Designing a minibinder against a Bacillaceae DUF2508 family protein

The starting design is an 82-residue minibinder that lays its first two helices against a helical surface of the target, a DUF2508 family protein from Bacillaceae.

Starting design: SSISELFQKLRERLGKGSPDAIIGAAEFFTAVAKESAEKAEEALRIILESSSPEEVAKEAPEKVRREGKSPEEALEEVARRN

Target: MLFRKKHKIRYAENLRLFEQLEKQKSQVDSEKQLIKRSIDPSDDVLNRAKVTEAIYSFLLREARERRASKDTL

Predicted starting complex, target first:
């Protein structure tokens, strides 16, 4: 009983993590396209893109650590 | 220090076993960054300079979610307590 409950909690955490990763990746890509199409992007646009990439890297590092546990998924 | 380095320090402080804290922090900083990148960096520095960054990073997002407070209000309340 306890092992199955713990496994379902970890599975739900993984789903939430991957949903956030896809959301942040989409935002990173969107902001990169905006900058590529801009002749002179503002500092605000450039700096927001840096924060978005940092948030994505922050989440990606967690995802890699969870996959690097002894069970490779 | 770049914003990436600050997030790396935060990840080290939160440890491996807090995926809810990692996800919650990402949601929190996404909301702060909507206002400005400068505010996101400021919030991150406040968390890292607190006496208990792990507790602040876990509690501030929960206050936003559960109590409907702004990110700034949540951070101030939790950071002062710690």
């Amino acid at each position: 009983m306890l092992f199955r409950k713990k496994h379902k909690i970890r599975y739900a955490e993984n789903l939430r993590l991957f949903e956030q990763l896809e959301k942040q990746k989409s935002q990173v890509d969107s902001e990169k396209q905006l900058i590529k199409r801009s002749i002179d992007p503002s500092d605000d646009v450039l700096n927001r893109a840096k924060v978005t990439e940092a948030i994505y890297s922050f989440l990606l590092r967690e995802a890699r650590e969870r996959r690097a546990s002894k069970d490779t998924l | 220090s770049s914003i990436s380095e600050l997030f790396q320090k935060l990840r080290e402080r939160l440890g491996k076993g807090s995926p809810d804290a990692i996800i919650g922090a990402a949601e929190f900083f996404t909301a702060v960054a909507k206002e400005s990148a400068e505010k996101a960096e400021e919030a991150l520095r406040i968390i890292l300079e607190s006496s208990s960054p792990e507790e602040v990073a876990k509690e501030a997002p929960e206050k936003v979610r559960r109590e409907g407070k702004s990110p700034e209000e949540a951070l101030e309340e939790v950071a002062r307590r710690n």

The binder's Phe7, Leu10, Arg11, Ile22 and Ala25 gather around target Phe58. Salt bridges link binder Arg11 to target Glu62 and Glu65, and binder Asp20 and Glu27 to target Arg16. Below, residues belong to the binder unless marked as the target's, and the baseline is the best design so far. All structures and binding effects here are predicted by computer, not measured in a laboratory.

1. What happens with p.Phe7Ser and p.Ala25Val? The design ranks far lower than the baseline and has no reliable pose. Phe7 normally covers target Ala54, Ile55 and Phe58, and Ala25 also meets that phenylalanine. Small, polar serine probably leaves this hydrophobic patch uncovered, though valine may contribute.

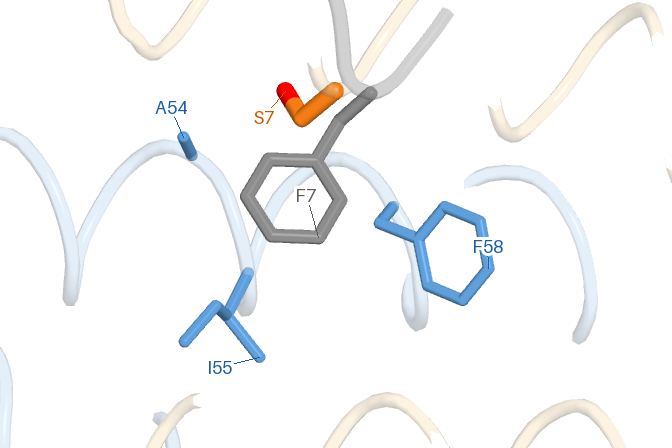
The p.Phe7Ser site beside target Ala54, Ile55 and Phe58, with the old side chain gray, the new one orange and target residues blue. Dashes in these pictures mark polar contacts in a single prediction; the text goes by what most predictions agree on, which may be fewer bonds.

2. How do p.Arg11Leu and p.Ile23Met fare? They rank far lower, leaving the binder's placement uncertain. Leucine cannot reproduce Arg11's salt bridges to target Glu62 and Glu65, and flexible methionine may fit target Arg16 and Leu17 less well than isoleucine.

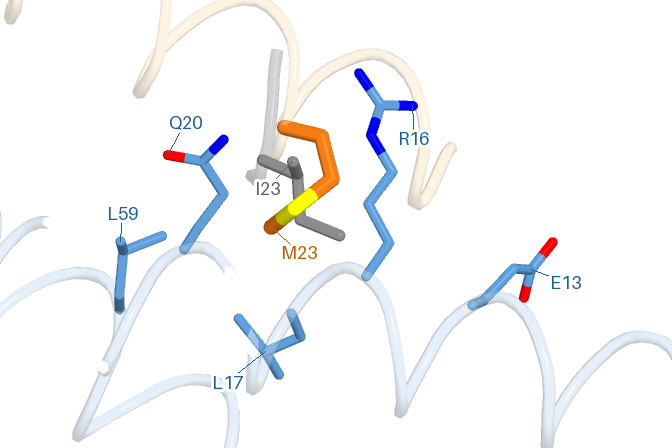
The p.Ile23Met site with target Arg16, Leu17 and Gln20.

3. What comes of p.Pro19Tyr, p.Ile23Trp and p.Ala33Asp? This combination ranks far lower, without a dependable pose. Pro19 normally rests on target Glu13, and Ile23 on target Arg16 and Leu17, where two large rings may be too bulky. Aspartate also brings a charge near hydrophobic target Val51.

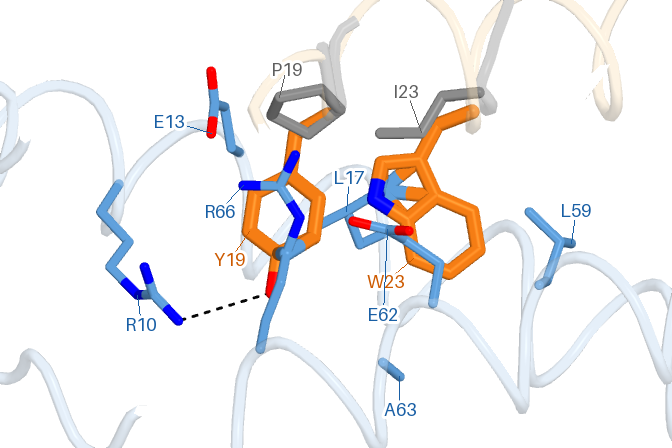
The p.Pro19Tyr and p.Ile23Trp sites with target Glu13, Leu17 and Arg66.

4. Where do p.Leu10Phe, p.Glu27His and p.Lys34Tyr leave the design? It ranks lower. Phe10 still meets target Phe58, now joined by Leu14. His27 hydrogen-bonds to target Gln20 but gives up the salt bridge to target Arg16, and position 34 loses a backbone hydrogen bond with target Arg48. These polar losses may outweigh the gains.

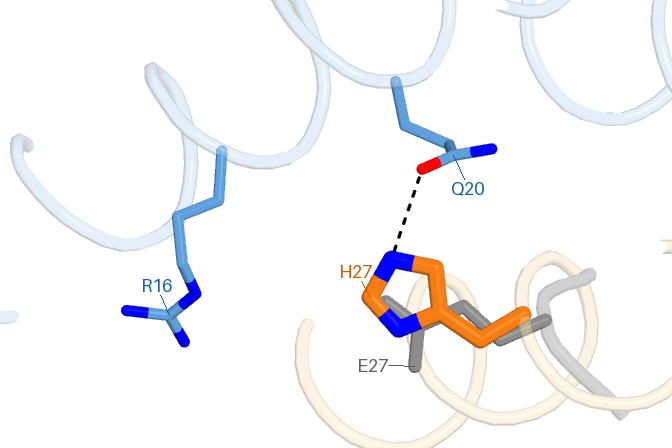
The p.Glu27His site with target Arg16 and Gln20.

5. What about p.Arg11Leu with p.Glu27Ala? The pair ranks far lower, and no trustworthy complex emerges. It removes side chains that form salt bridges with target Glu62, Glu65 and Arg16. Both designs carrying Leu11 fall sharply, suggesting that the arginine matters, although neither isolates it.

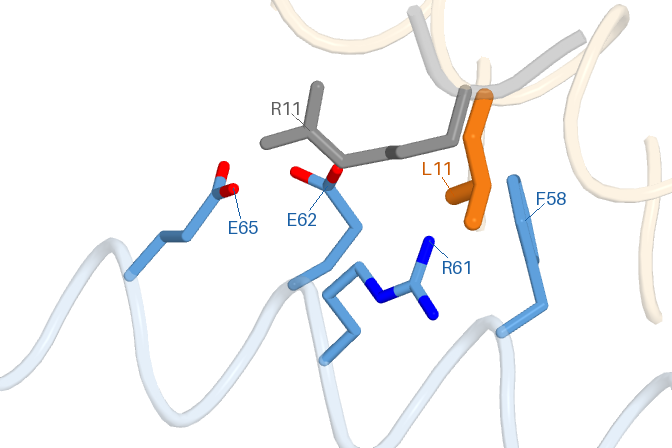
The p.Arg11Leu site with target Phe58, Glu62 and Glu65.

6. What do p.Pro19Val and p.Ala79Leu do? The design ranks far higher and becomes the baseline. Where proline packs only on target Glu13, valine also reaches target Leu17 and Arg66. Gln8 gains a hydrogen bond to target Arg61, and Asp20 no longer sits close to the like-charged target Glu13. Position 79 has no steady target contact before or after, so valine seems the likelier cause, though leucine could help the fold.

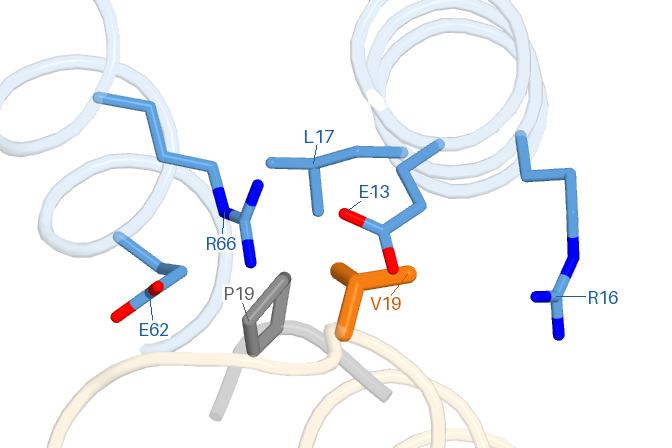
The p.Pro19Val site with target Glu13, Leu17 and Arg66.

7. How does a design with p.Leu10Glu, p.Ile22Val and p.Thr30Ile compare? It ranks far lower and cannot be placed reliably. Glutamate puts a charge where leucine meets target Phe58, valine shortens another neighbor of that ring, and isoleucine lacks the hydroxyl for Thr30's hydrogen bond to target Gln24. Any of these could contribute.

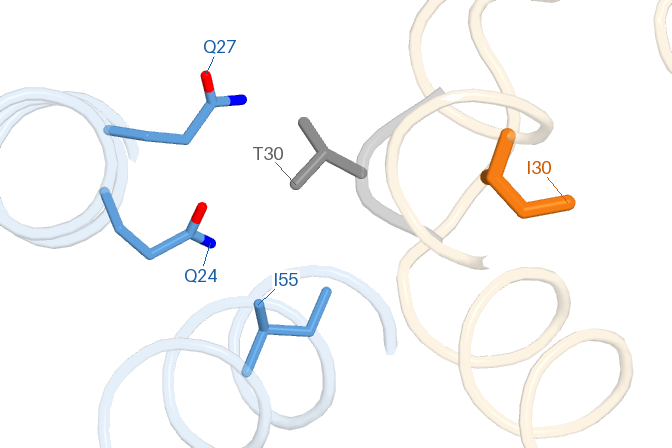
The p.Thr30Ile site, overlaid on the baseline pose, with target Gln24, Gln27 and Ile55.

8. What follows from p.Ser18His and p.Ala33Phe? The result ranks far lower, with its pose unresolved. Ser18 only grazes target Glu13 and Arg66, while Ala33 sits against target Val51. The larger replacements may not have room.

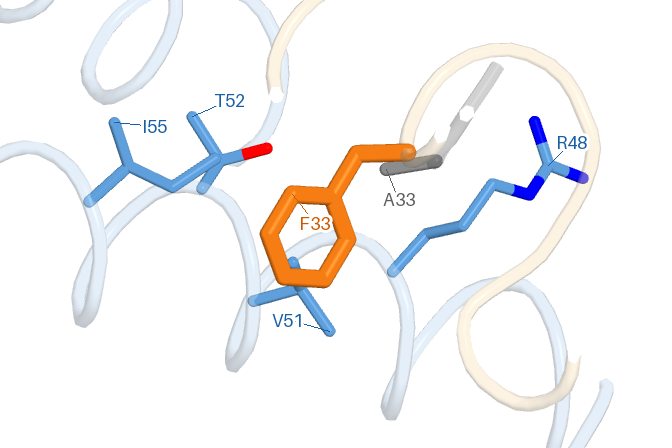
The p.Ala33Phe site, overlaid on the baseline pose, with target Arg48, Val51 and Ile55.

9. What is the effect of p.Phe7Leu and p.Ile22Ala? Together they rank lower. Both positions keep their partners, including target Phe58, but Leu10 loses that ring, Ile3 leaves target Ala54 for target Val51, and Gln8 stops packing on target Arg61. Smaller side chains may loosen the surrounding fit.

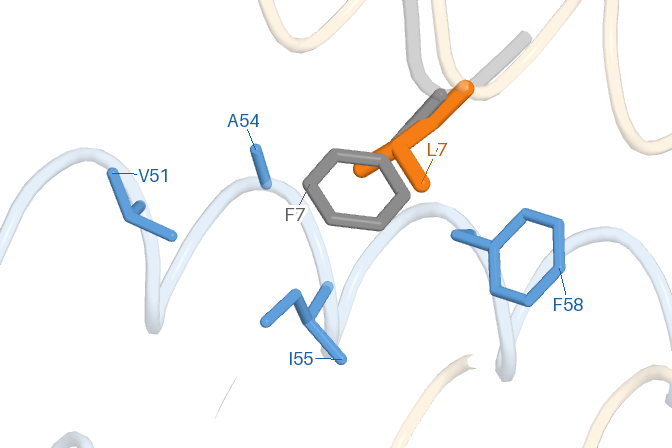
The p.Phe7Leu site with target Ala54, Ile55 and Phe58.

10. How do p.Lys16Ser, p.Glu27Gln and p.Arg81Glu turn out? They rank higher, and all three enter the baseline. Gln27 packs against and hydrogen-bonds to target Gln20, which glutamate only brushes in the preceding baseline. This may offset losing Lys16's salt bridge to target Glu65 and Gln8's hydrogen bond to target Arg61. Position 81 makes no steady target contact, and the individual effects cannot be separated.

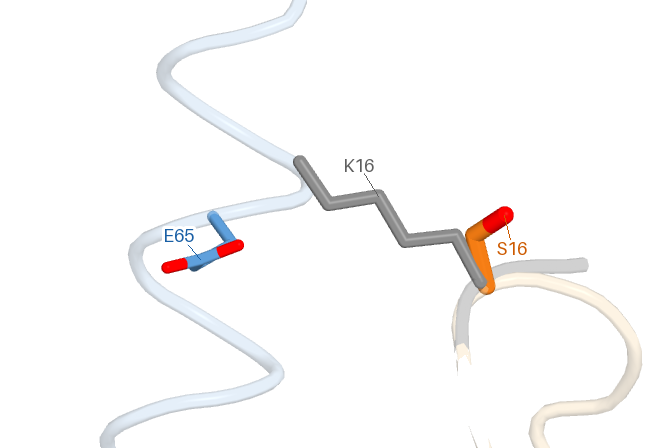
The p.Lys16Ser site with target Glu65.

11. What if the binder takes p.Ile22Leu and p.Ile23Glu? It ranks lower. Leu22 still meets target Phe58 and Glu62. Glu23 forms a salt bridge with target Arg16 but loses isoleucine's contact with target Leu17, and Gln27 stops packing on target Gln20. Hydrophobic coverage may be worth more here than another charge pair.

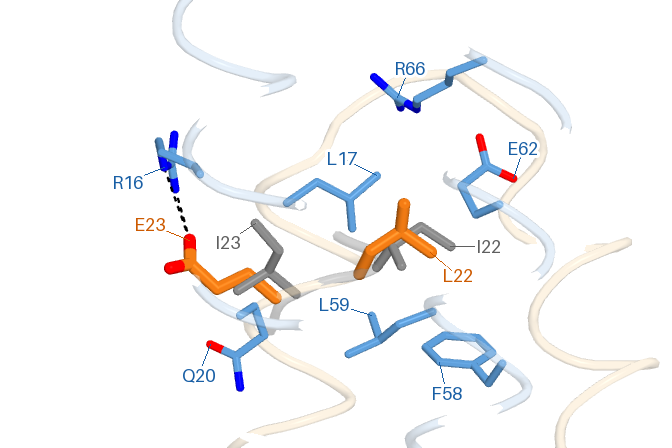
The p.Ile22Leu and p.Ile23Glu sites with target Arg16, Leu17, Phe58 and Glu62.

12. Where do p.Phe7His, p.Arg11Gln and p.Ala25Lys land? The design ranks far lower. His7 keeps target Ala54 but loses target Ile55 and Phe58, while Gln11 retains its packing without the salt bridge to target Glu62. Lys25 still touches target Phe58 but brings a charge to it. The central patch probably suffers in several ways.

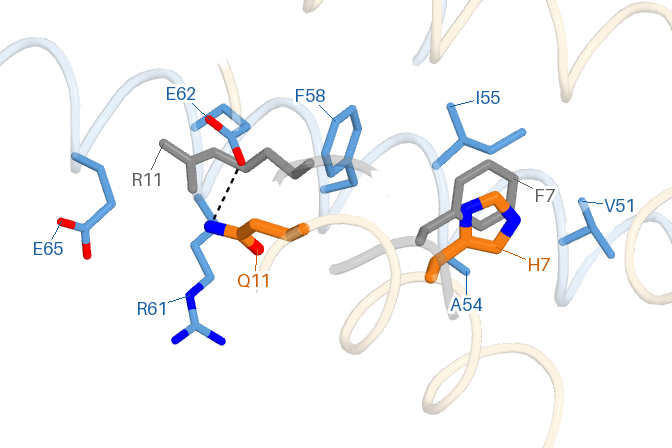
The p.Arg11Gln and p.Phe7His sites with target Ala54, Ile55, Phe58 and Glu62.

13. And p.Leu10Trp with p.Asp20Trp? This pair ranks far lower and yields no credible pose. Tryptophan may overfill Leu10's place beside target Phe58, and at position 20 it cannot replace the salt bridge to target Arg16.

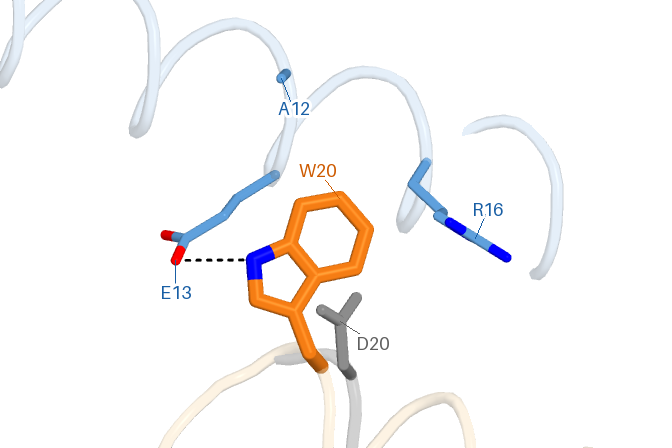
The p.Asp20Trp site with target Ala12, Glu13 and Arg16.

14. What results from p.Ile22Lys and p.Ala37Asn? The design ranks about level, so the baseline stays. Lys22 preserves isoleucine's packing, plausibly through its long carbon chain, and adds a salt bridge to target Glu62. Asn37 adds a hydrogen bond to target Arg48 and reaches target Val51, which Ala33 loses. The contacts do not explain why these additions bring no gain.

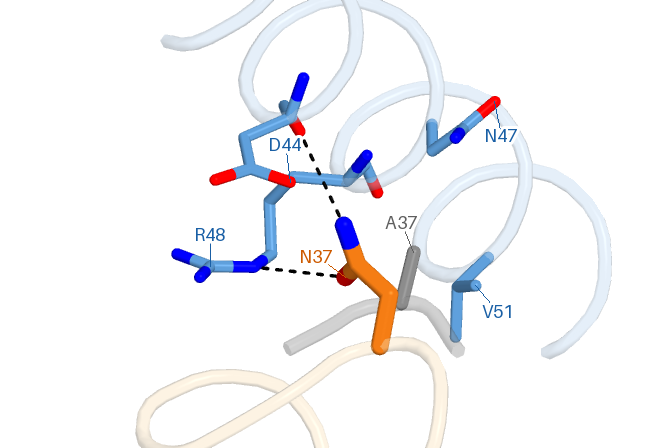
The p.Ala37Asn site with target Asp44, Asn47, Arg48 and Val51.

15. How does the binder respond to p.Leu10Gln, p.Val19Met and p.Ala37Ser? It ranks far lower, with no settled placement. Polar glutamine probably suits target Phe58 less than leucine does. Methionine may also disturb valine's fit against target Glu13, Leu17 and Arg66, while serine's effect near target Asp44 is unclear.

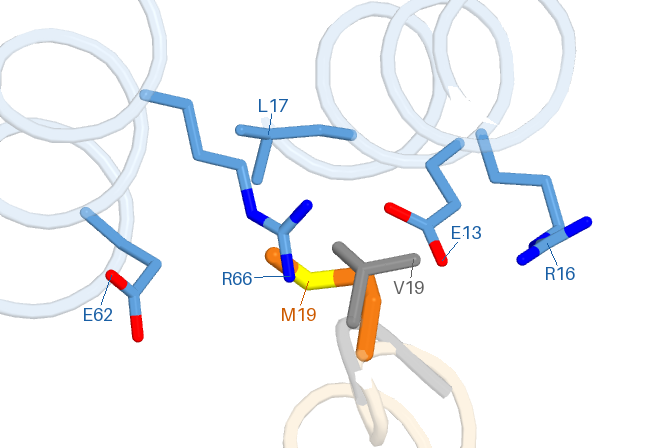
The p.Val19Met site with target Glu13, Leu17 and Arg66.

16. What do p.Leu14Phe and p.Ala40Leu bring? They rank far lower. Both original residues only skim the target. Phe14 finds no steady partner, whereas Leu40 packs against target Val51. Meanwhile Gln27 and Phe29 lose their packing on target Gln20 and Ile55, and Thr30 its hydrogen bond to target Gln24, suggesting that added bulk shifts the second helix.

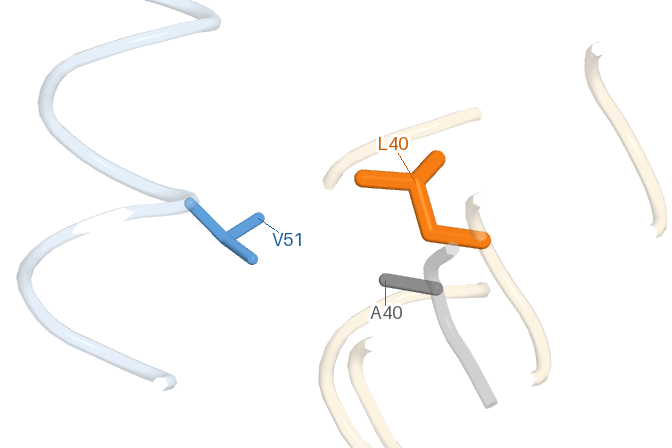
The p.Ala40Leu site with target Val51.

17. How do p.Ile23Gln and p.Ala25Val compare with the baseline? The design ranks lower. Gln23 hydrogen-bonds to target Arg16 and Gln20 but loses target Leu17, and Gln27 lets go of target Gln20. Val25 stays on target Phe58 while Leu10 loses it. Each new side chain may displace a useful neighbor.

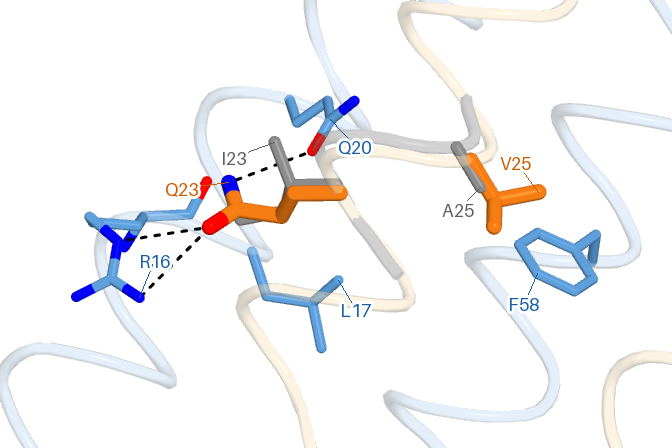
The p.Ile23Gln and p.Ala25Val sites with target Arg16, Leu17, Gln20 and Phe58.

The best overall is design 10, which carries p.Lys16Ser, p.Pro19Val, p.Glu27Gln, p.Ala79Leu and p.Arg81Glu. It ranks far higher than the start, and its interface is predicted with confidence.

Final design: SSISELFQKLRERLGSGSVDAIIGAAQFFTAVAKESAEKAEEALRIILESSSPEEVAKEAPEKVRREGKSPEEALEEVLREN

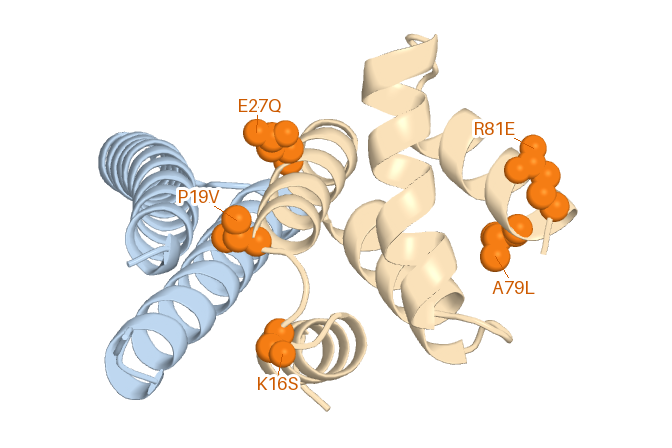
The final complex, with the target pale blue, the binder pale orange and side chains that differ from the start as orange spheres.

The predictions favor a closely fitted, largely hydrophobic cluster around target Phe58: aromatic Phe7, aliphatic Leu10, small Ala25 and a substantial carbon chain at position 22. Beside it, they favor branched, nonpolar Val19 and Ile23 over target Leu17. Polar partners border these patches, with Arg11 pairing with target Glu62, Asp20 with target Arg16, Gln27 with target Gln20 and Thr30 with target Gln24.

They disfavor designs with polar replacements at positions 7, 10 or 23, without Arg11's charge, or with added bulk at positions such as 10, 25 and 33. Extra hydrogen bonds do not appear to repay lost packing. Because every design combines mutations, these preferences for individual positions remain inferences.